The target was a DUF2513 domain-containing protein from Macrococcus.

Target sequence: MELNRELLIFILQTINLHQSNQLSLEQLKTLTVNQFSNVSEELFISHFNHLSDKCYLTYHNTLEGNDRYIYDLGLTFYGATALRQHISNRQFK

Starting antibody Fv, numbered sequentially along each chain: VH: QVQLQQSGDDLVKPGASVKLSCKASGYNFKSYLMDWIKQRPGQGLEWIGRIDPDLGVLYYNEIFKGKATLTVDISSSTAYIQLSSLSSEDSAVYFCARAEGPYASLGYWGQGTSVTVSS VL: DIQMTQSPASLSASVGETVTITCRTSGDVGDFLAWYQQKQGKSPQLLVYNVDSLADGVPSRFSGSGSVTQYTLKISSLQPEDFGNYYCQHNLNTPSTFGGGTKVEIK

Structure prediction before any mutation:
């Protein structure tokens, strides 16, 4: 799966902006597909997992029947730092 | 299978610089962070820093800023650490380790490279 | 910086005994706590991540627990291959730090 840098940064920014509103994975998915017309659920999930596997994200999850609910999305120290370094690079580019 | 193969041991003079390598295989190099850890003889583990090979983000332990420089070469799936202005305090084993998962645990380690600084 | 204080620094135990290693942190590290085993002359190996989750291939006699600033690694029914050094690590923020280590020796 090829990684899309713009999509990765959008996910980080969206979580950062909504962190205090107890953002869910389903809400994040909705915001993402509304912004990117050609992002499938599979592509979104792969980019979310990529960020999670780098310790950029924090969240809670629970099982309800066979469904896993992911909620209270936020950035770890590392995710916040990655976003800040990206913003700084664009300002001085 | 994930492997981290580190470069061979070095004997170097004080004041010189050395660049150690960590070649990754068995996984997508851009998908995980790489950490570097120092261990002096008979001592514990000391975290040097972390690099994101995809986004280029760098995280340094403050005590290693100016001493250590972390870089990557994506095309060869290799992480590097450069140690500058070497002194006897830099004599140690240096490990690379892949940080993974939501809590950045170090699941895979290189075999270590021994650096000996002698006059 | 968050400091990690391990106790004891060393312990001596017989095969079959249960041992406990404690890691106290100078600040709340939440779930960002891992344990490693290092045998003499070898690289460290991950034992426990997320406080209480065993890494792949780690025997169930190892268990982790704790929260906030006090964390514990327990080795039930100690085996000959369990002798070595043990380290805790936090990954809450920069710098990540390791505990000073605990040497587990055969009695």
């Amino acid at each position: 799966m090829e990684l899309n840098r713009e999509l990765l940064i959008f996910i980080l920014q969206t979580i950062n902006l909504h962190q205090s509103n107890q953002l869910s994975l389903e809400q994040l998915k909705t915001l993402t597909v509304n912004q990117f017309s050609n992002v499938s659920e599979e592509l979104f999930i792969s980019h979310f997992n990529h960020l999670s596997d780098k310790c950029y994200l924090t969240y809670h999850n629970t099982l309800e029947g066979n469904d896993r609910y992911i909620y209270d999305l936020g950035l770890t120290f590392y995710g916040a730092t990655a976003l800040r370094q990206h913003i700084s690079n664009r300002q001085f580019k | 299978q994930v492997q981290l193969q580190q470069s061979g041991d070095d004997l170097v003079k004080p004041g010189a610089s050395v660049k150690l390598s960590c070649k990754a295989s068995g996984y997508n190099f851009k998908s995980y962070l790489m950490d570097w850890i120092k261990q002096r003889p008979g001592q514990g583990l000391e975290w040097i820093g972390r690099i994101d090979p995809d986004l280029g983000v760098l995280y340094y332990n403050e005590i290693f800023k100016g001493k250590a420089t972390l870089t990557v070469d994506i095309s060869s799936s290799t992480a590097y650490i450069q140690l500058s202005s070497l002194s006897s305090e830099d004599s140690a084993v240096y490990f690379c380790a892949r940080a993974e998962g939501p809590y950045a645990s170090l699941g895979y380690w290189g075999q270590g490279t021994s650096v000996t600084v002698s006059s | 910086d968050i400091q990690m204080t391990q106790s004891p620094a060393s312990l001596s135990a017989s095969v079959g005994e249960t041992v406990t290693i404690t890691c106290r942190t100078s600040g709340d590290v939440g779930d960002f706590l891992a344990w490693y085993q290092q045998k003499q002359g070898k690289s460290p190996q991950l034992l426990v991540y997320n406080v209480d989750s065993l890494a792949d291939g780690v025997p169930s006699r190892f268990s982790g627990s704790g929260s906030v600033t006090q964390y514990t690694l327990k080795i039930s029914s100690l085996q000959p291959e369990d002798f070595g050094n043990y380290y805790c690590q936090h990954n809450l923020n920069t710098p990540s730090t390791f505990g000073g280590g605990t040497k587990v020796e055969i009695k």

All structures and binding outcomes described here were computed, not measured.

## Trial 1

The first edits were H:p.Gly101Asp + L:p.Thr94Trp (H: and L: mark the binder's heavy and light chains; target residues have no prefix). H:Gly101, in CDR-H3, had formed backbone-to-backbone hydrogen bonds with Asp53 and Cys55, while L:Thr94, in CDR-L3, lay against Phe77. The target was predicted to find this variant a far looser partner than the starting design, which remained the reference. No reliable pose emerged. A close backbone approach may suit glycine, though the bulky tryptophan could also have interfered.

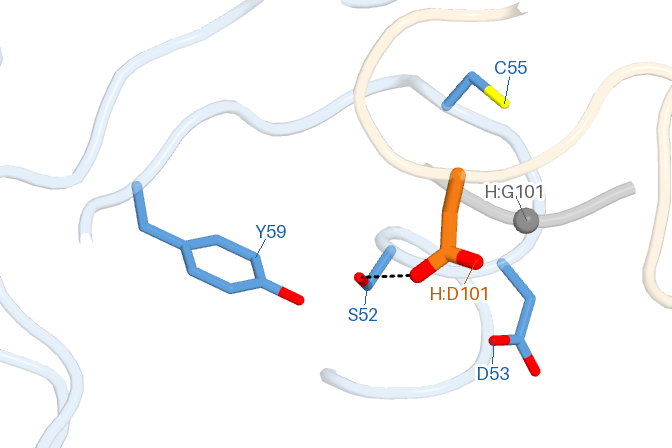
H:p.Gly101Asp beside Asp53 and Cys55, with the old residue gray, the new one orange and target residues blue. Throughout, dashed lines are the polar contacts of just the one model drawn; the discussion ignores those that don't recur across predictions.

## Trial 2

Before H:p.Val57Ile + H:p.Pro102Arg, the CDR-H2 valine rested on helical Ala82, and the CDR-H3 proline only grazed Ser52 and Cys55. With these edits, the modelled binder gripped the target far better and became the reference. H:Ile57 reached Gln85 as well as Ala82, and H:Arg102 lay against the target's Tyr59 and hydrogen-bonded to its backbone. Arginine's length and hydrogen-bond donors plausibly supplied a new anchor, although either edit may have contributed.

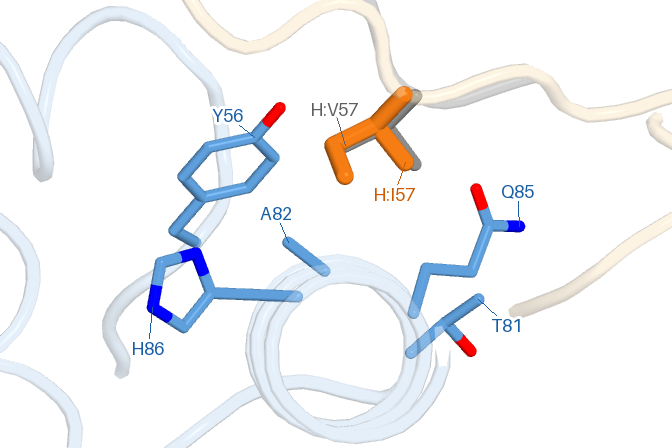
H:p.Val57Ile with Thr81, Ala82 and Gln85.

## Trial 3

H:p.Arg102Tyr + L:p.Asn93Ser replaced the arginine at Tyr59 and a CDR-L3 asparagine that touched Phe77 and bonded through its backbone to Tyr78. The resulting sequence was predicted to bind far more loosely. Its placement was uncertain, but tyrosine may have failed to reproduce arginine's hydrogen bond, and serine offered Phe77 less surface.

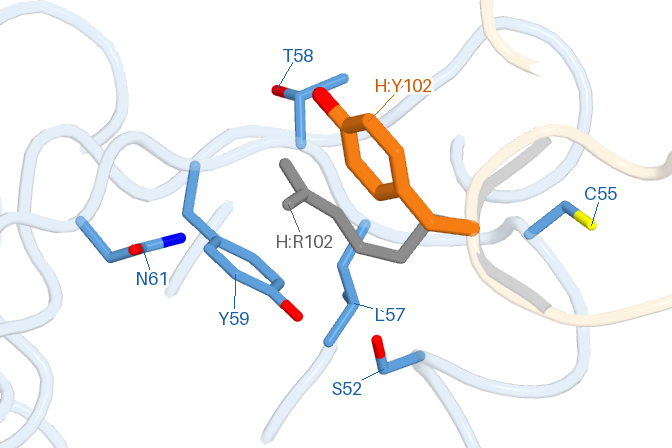
H:p.Arg102Tyr near Cys55, Thr58 and Tyr59.

## Trial 4

H:p.Asp52Tyr + L:p.Ser96Asn removed a CDR-H2 aspartate that formed a salt bridge with Lys54 and a hydrogen bond with Tyr56, along with a serine that skimmed Tyr78. The computed effect was a large reduction in binding, with no dependable pose. Exchanging the lysine's compact charge partner for a neutral ring was a likely cause.

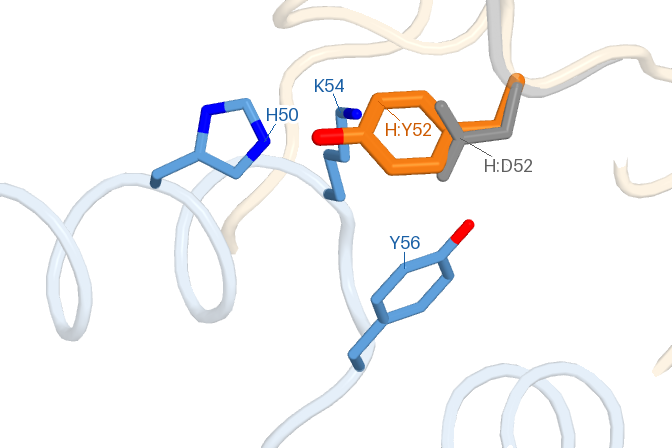
H:p.Asp52Tyr, laid onto the reference pose, with His50, Lys54 and Tyr56.

## Trial 5

H:p.Asp52Glu + H:p.Asp54Ser lengthened the same partner of Lys54 and removed a nearby acid in light contact with Leu3, Arg5 and their neighbours. With both included, the binder was expected to fall far short of the reference, and it could not be placed with confidence. Glutamate kept the charge at H:52, so exact reach may have mattered there, or the acid near Arg5 may have been missed.

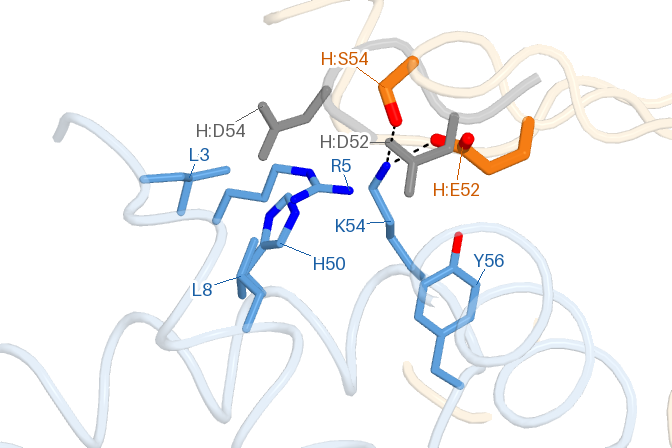
H:p.Asp52Glu + H:p.Asp54Ser among Leu3, Arg5, Lys54 and Tyr56.

## Trial 6

H:p.Ile57Thr + H:p.Ala104Ser introduced hydroxyls where isoleucine had met Ala82 and Gln85 and the CDR-H3 alanine had met Cys55. The predicted interface was better, and this variant became the reference. H:Thr57 sat against Thr81 and Ala82, H:Ser104 stayed on Cys55, and H:Arg50 lost a hydrogen bond to Tyr78. Small polar residues may have fitted these surfaces well, but the contacts did not clearly explain the gain.

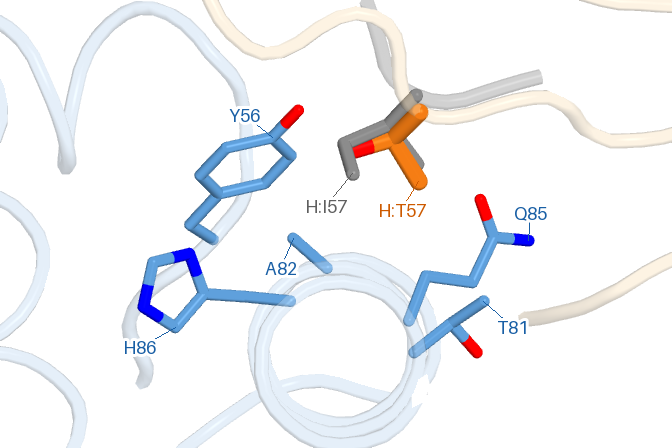
H:p.Ile57Thr beside Thr81, Ala82 and Gln85.

## Trial 7

L:p.Phe32Trp + L:p.Asn91Ser enlarged a CDR-L1 ring resting on Cys55 and shortened a residue whose backbone bonded to Tyr78. The target was predicted to find this an essentially unchanged partner, and the reference was kept. L:Trp32 contacted Thr58 instead, while L:Ser91 only brushed Tyr78. Either these positions were tolerant, or a gain offset a loss.

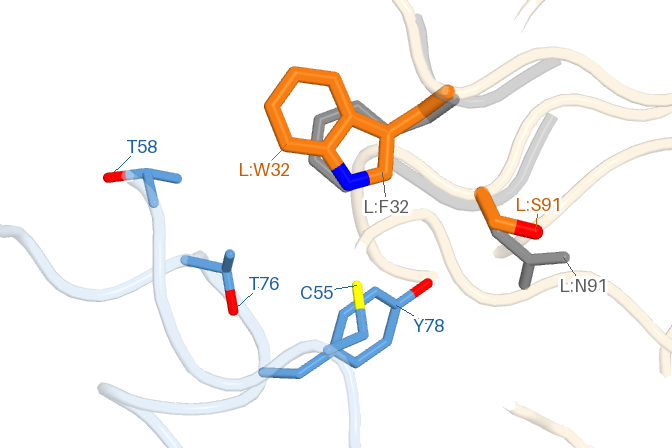
L:p.Phe32Trp + L:p.Asn91Ser with Cys55, Thr58, Thr76 and Tyr78.

## Trial 8

H:p.Thr57Asp + H:p.Ser104Pro altered the threonine on Thr81 and Ala82 and the serine on Cys55. In the model, this binder gripped far worse and had no trustworthy pose. Burying a charge against alanine could have been costly, as could constraining the CDR-H3 backbone with proline.

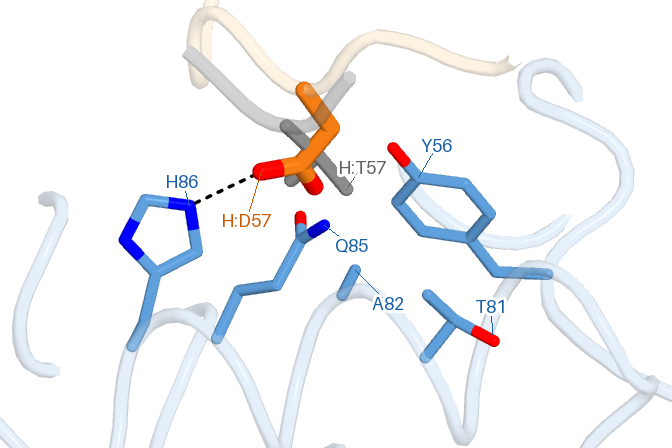
H:p.Thr57Asp near Tyr56, Thr81 and Ala82.

## Trial 9

H:p.Thr57Met + L:p.Leu92Pro changed that threonine again, together with a CDR-L3 leucine at the edge of Phe77 and Tyr78. This sequence was predicted to bind more loosely. H:Met57 added contacts with Tyr56 and Tyr78, and L:Pro92 met Cys55, Thr76 and Tyr78. However, H:Tyr59 gave up its hydrogen bond to Tyr78 and its packing there and on Thr81, touching Phe77 instead. The new contacts apparently came at the expense of better ones.

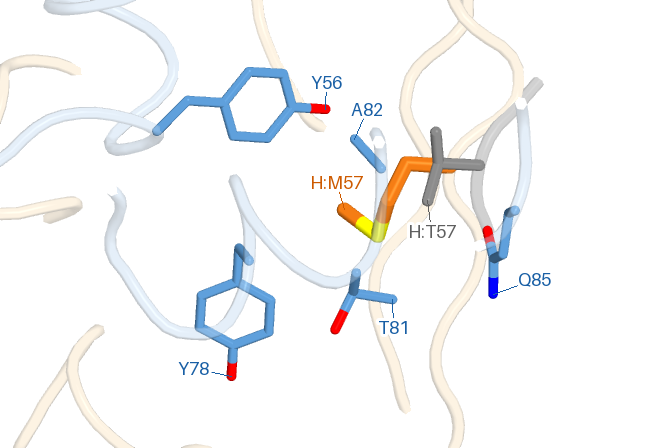
H:p.Thr57Met among Tyr56, Tyr78, Thr81 and Ala82.

## Trial 10

H:p.Leu33Trp + H:p.Thr57Phe put aromatic rings in place of the CDR-H1 leucine on Lys54 and Tyr56 and the threonine on Thr81 and Ala82. What the pair did was reduce predicted binding. H:Trp33 added a hydrogen bond to Tyr56 and contact with Tyr78, while H:Phe57 lay along Ala82, Gln85 and His86. H:Asp54 lost its salt bridge and backbone hydrogen bond to Arg5, which bonded to H:Leu55 instead. The added bulk may have shifted CDR-H2 unfavourably.

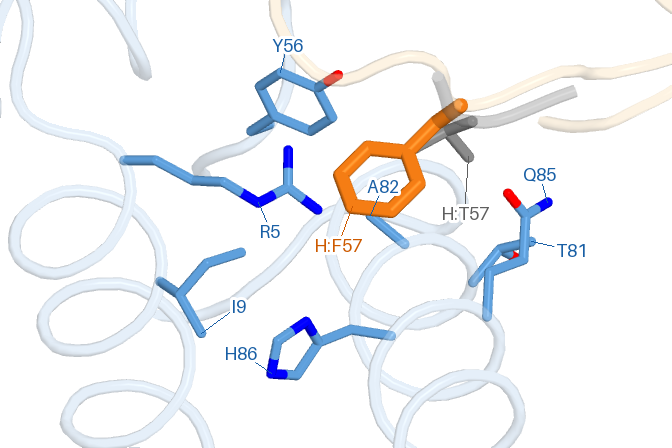
H:p.Thr57Phe with Arg5, Ala82, Gln85 and His86.

## Trial 11

H:p.Tyr59Phe + H:p.Arg102Ala trimmed two side chains that hydrogen-bonded to the target's backbone, H:Tyr59 at Tyr78 and H:Arg102 at the target's own Tyr59. Carrying both edits, the binder was expected to underperform the reference by a wide margin. No convincing pose was found. Neither new side chain could donate a hydrogen bond, suggesting that at least one of those anchors mattered.

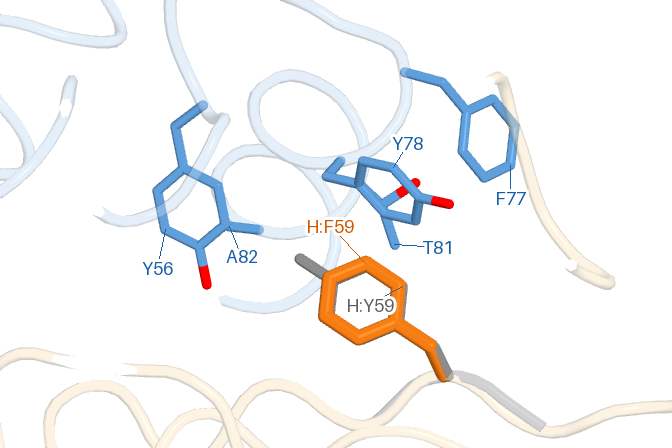
H:p.Tyr59Phe beside Tyr56, Tyr78 and Thr81.

## Trial 12

Before H:p.Leu58Ile + H:p.Tyr103His, the leucine's backbone bonded to Gln85 and the tyrosine scarcely reached Cys55. The computed interface was far worse than that of the reference. H:Ile58 lost the bond, and H:His103 made no lasting contact. H:Thr57 picked up Gln85 and H:Tyr32 met Asp53, but Cys55 lost its bond to H:Gly101 and its contact with L:Phe32. Side chains with little direct contact may thus have supported the loops' shapes.

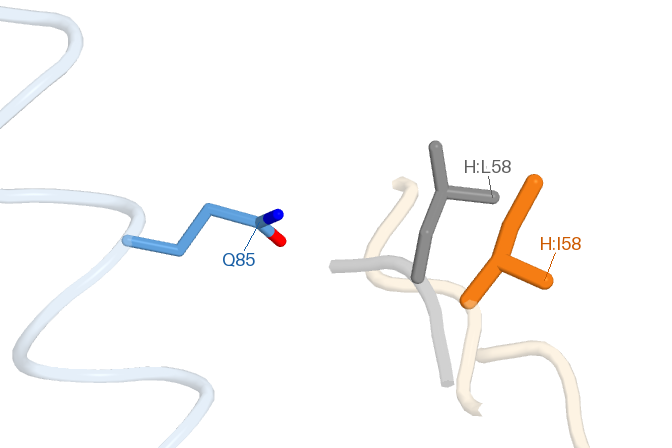
H:p.Leu58Ile next to Gln85.

## Trial 13

H:p.Ser31Leu + L:p.Leu92Tyr enlarged two residues with marginal contacts, the CDR-H1 serine near His50 and Lys54 and the leucine near Phe77 and Tyr78. The target was predicted to find this a tighter partner, and it became the reference. H:Leu31 settled against Leu3 and His50, and H:Asp54 also met Leu3, although H:Lys30 lost its backbone bond to Lys54. Because L:Tyr92 remained peripheral, the new nonpolar packing at H:31 seemed the likelier explanation.

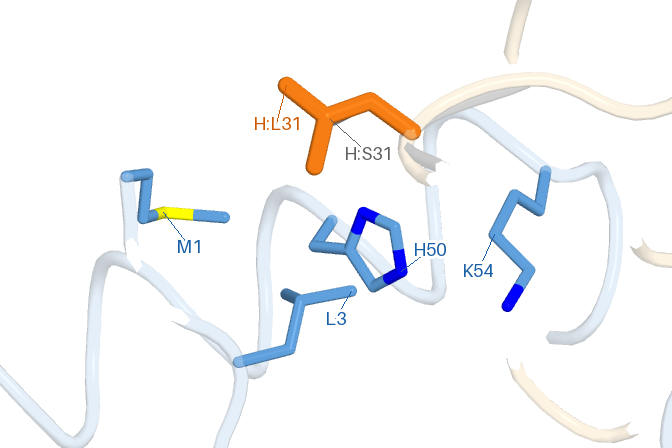
H:p.Ser31Leu with Met1, Leu3, His50 and Lys54.

## Trial 14

H:p.Asp54Trp + H:p.Tyr103Val replaced the aspartate that touched Leu3 and bonded through its backbone to Arg5, and the tyrosine bordering Cys55. The binder's modelled grip was far worse, and its pose was unresolved. Tryptophan may have crowded the site while removing a useful charge, or valine may have failed to support CDR-H3.

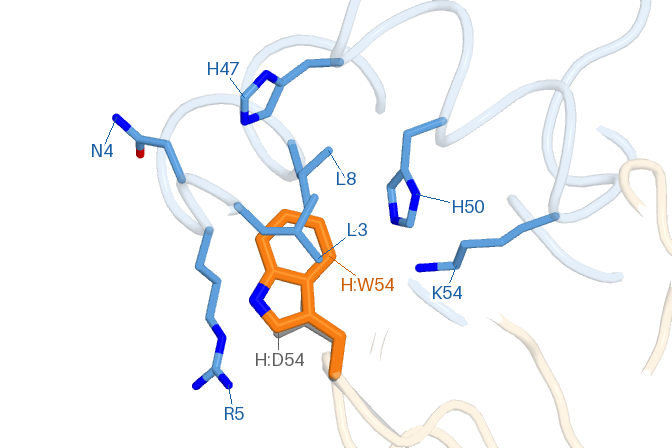
H:p.Asp54Trp, laid onto the reference pose, near Leu3, Arg5, Leu8 and His50.

## Trial 15

H:p.Thr57Asn + H:p.Gly101Asp revisited the threonine on Thr81 and Ala82 and the glycine bonded to Asp53 and Cys55. The sequence was computed to bind far more loosely. H:Asn57 bonded to Tyr56 and touched Ala82 and Gln85, but H:Asp101 kept only a backbone bond with Asp53, and L:Asn91 lost its bonds to Tyr78. Together with Trial 1, this suggested that aspartate suited H:101 poorly, perhaps through crowding or repulsion from Asp53.

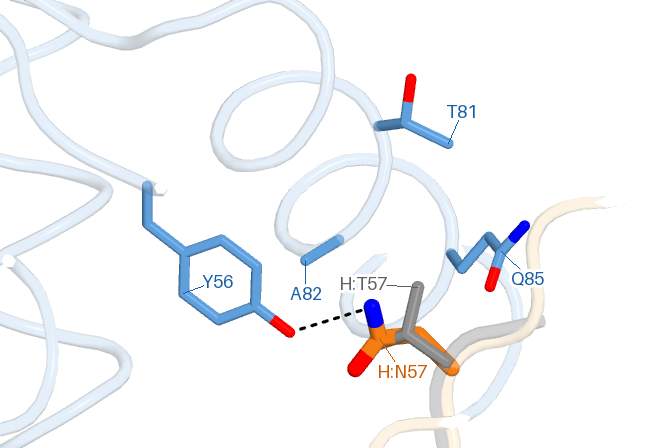
H:p.Thr57Asn among Tyr56, Ala82 and Gln85.

## Trial 16

H:p.Leu31Ser + H:p.Thr57Val restored the starting residues where leucine had contacted Leu3 and His50 and threonine had contacted Thr81 and Ala82. The effect was to reduce predicted binding. H:Ser31 only grazed His50 and Lys54, H:Val57 held Ala82 alone, and H:Asp54 no longer rested on Leu3. Renewed contacts from H:Lys30 and H:Asp52 to Lys54 apparently did not repay the lost packing.

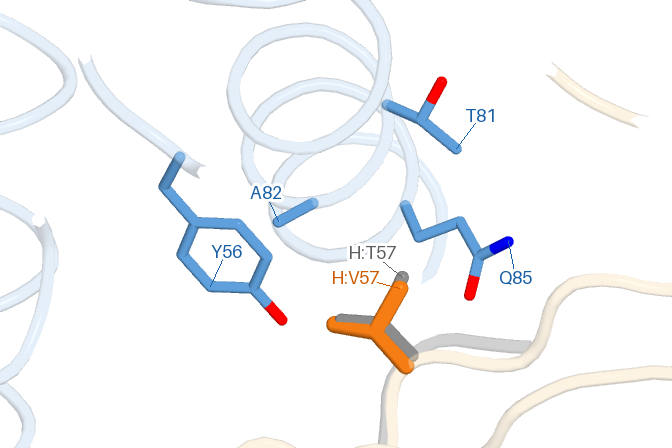
H:p.Thr57Val beside Thr81 and Ala82.

## The resulting design

The best design came from Trial 13 and was predicted to bind far better than the start. It carried H:p.Ser31Leu + H:p.Val57Thr + H:p.Pro102Arg + H:p.Ala104Ser + L:p.Leu92Tyr, and its interface was modelled with confidence.

Final sequence: VH: QVQLQQSGDDLVKPGASVKLSCKASGYNFKLYLMDWIKQRPGQGLEWIGRIDPDLGTLYYNEIFKGKATLTVDISSSTAYIQLSSLSSEDSAVYFCARAEGRYSSLGYWGQGTSVTVSS VL: DIQMTQSPASLSASVGETVTITCRTSGDVGDFLAWYQQKQGKSPQLLVYNVDSLADGVPSRFSGSGSVTQYTLKISSLQPEDFGNYYCQHNYNTPSTFGGGTKVEIK

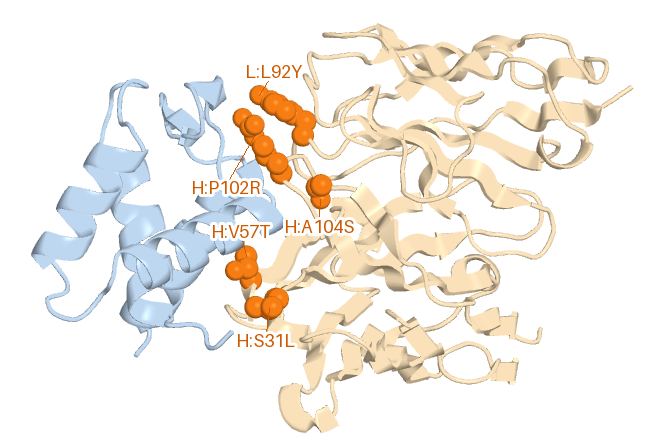
The whole final complex, with the target pale blue, the binder pale orange and side chains that differ from the start as orange spheres.

## What the predictions favoured

Every trial paired two edits, so preferences at single positions remained inferences. The predictions favoured a closely fitted polar core: aspartate at H:52 for Lys54 and Tyr56, aspartate at H:54 near Arg5, and glycine at H:101 against the backbone of Asp53 and Cys55. They also favoured side chains able to donate hydrogen bonds to the target's backbone, namely tyrosine at H:59 and arginine at H:102.

Around that core, the preferred packing came from modest side chains: leucine at H:31 for Leu3 and His50, leucine at H:33 for Lys54 and Tyr56, threonine at H:57 for Thr81 and Ala82, and a small residue at H:104 for Cys55. L:Asn93 and L:Thr94 covered Phe77, while L:32 and L:91 showed some latitude.

The predictions argued against replacing the polar anchors, placing acids at H:57 or H:101, introducing large residues at H:33, H:54 or H:57, adding proline at H:104 or L:92, and disturbing H:Leu58 or H:Tyr103. Extra contacts appeared to help only when the main anchors stayed in place.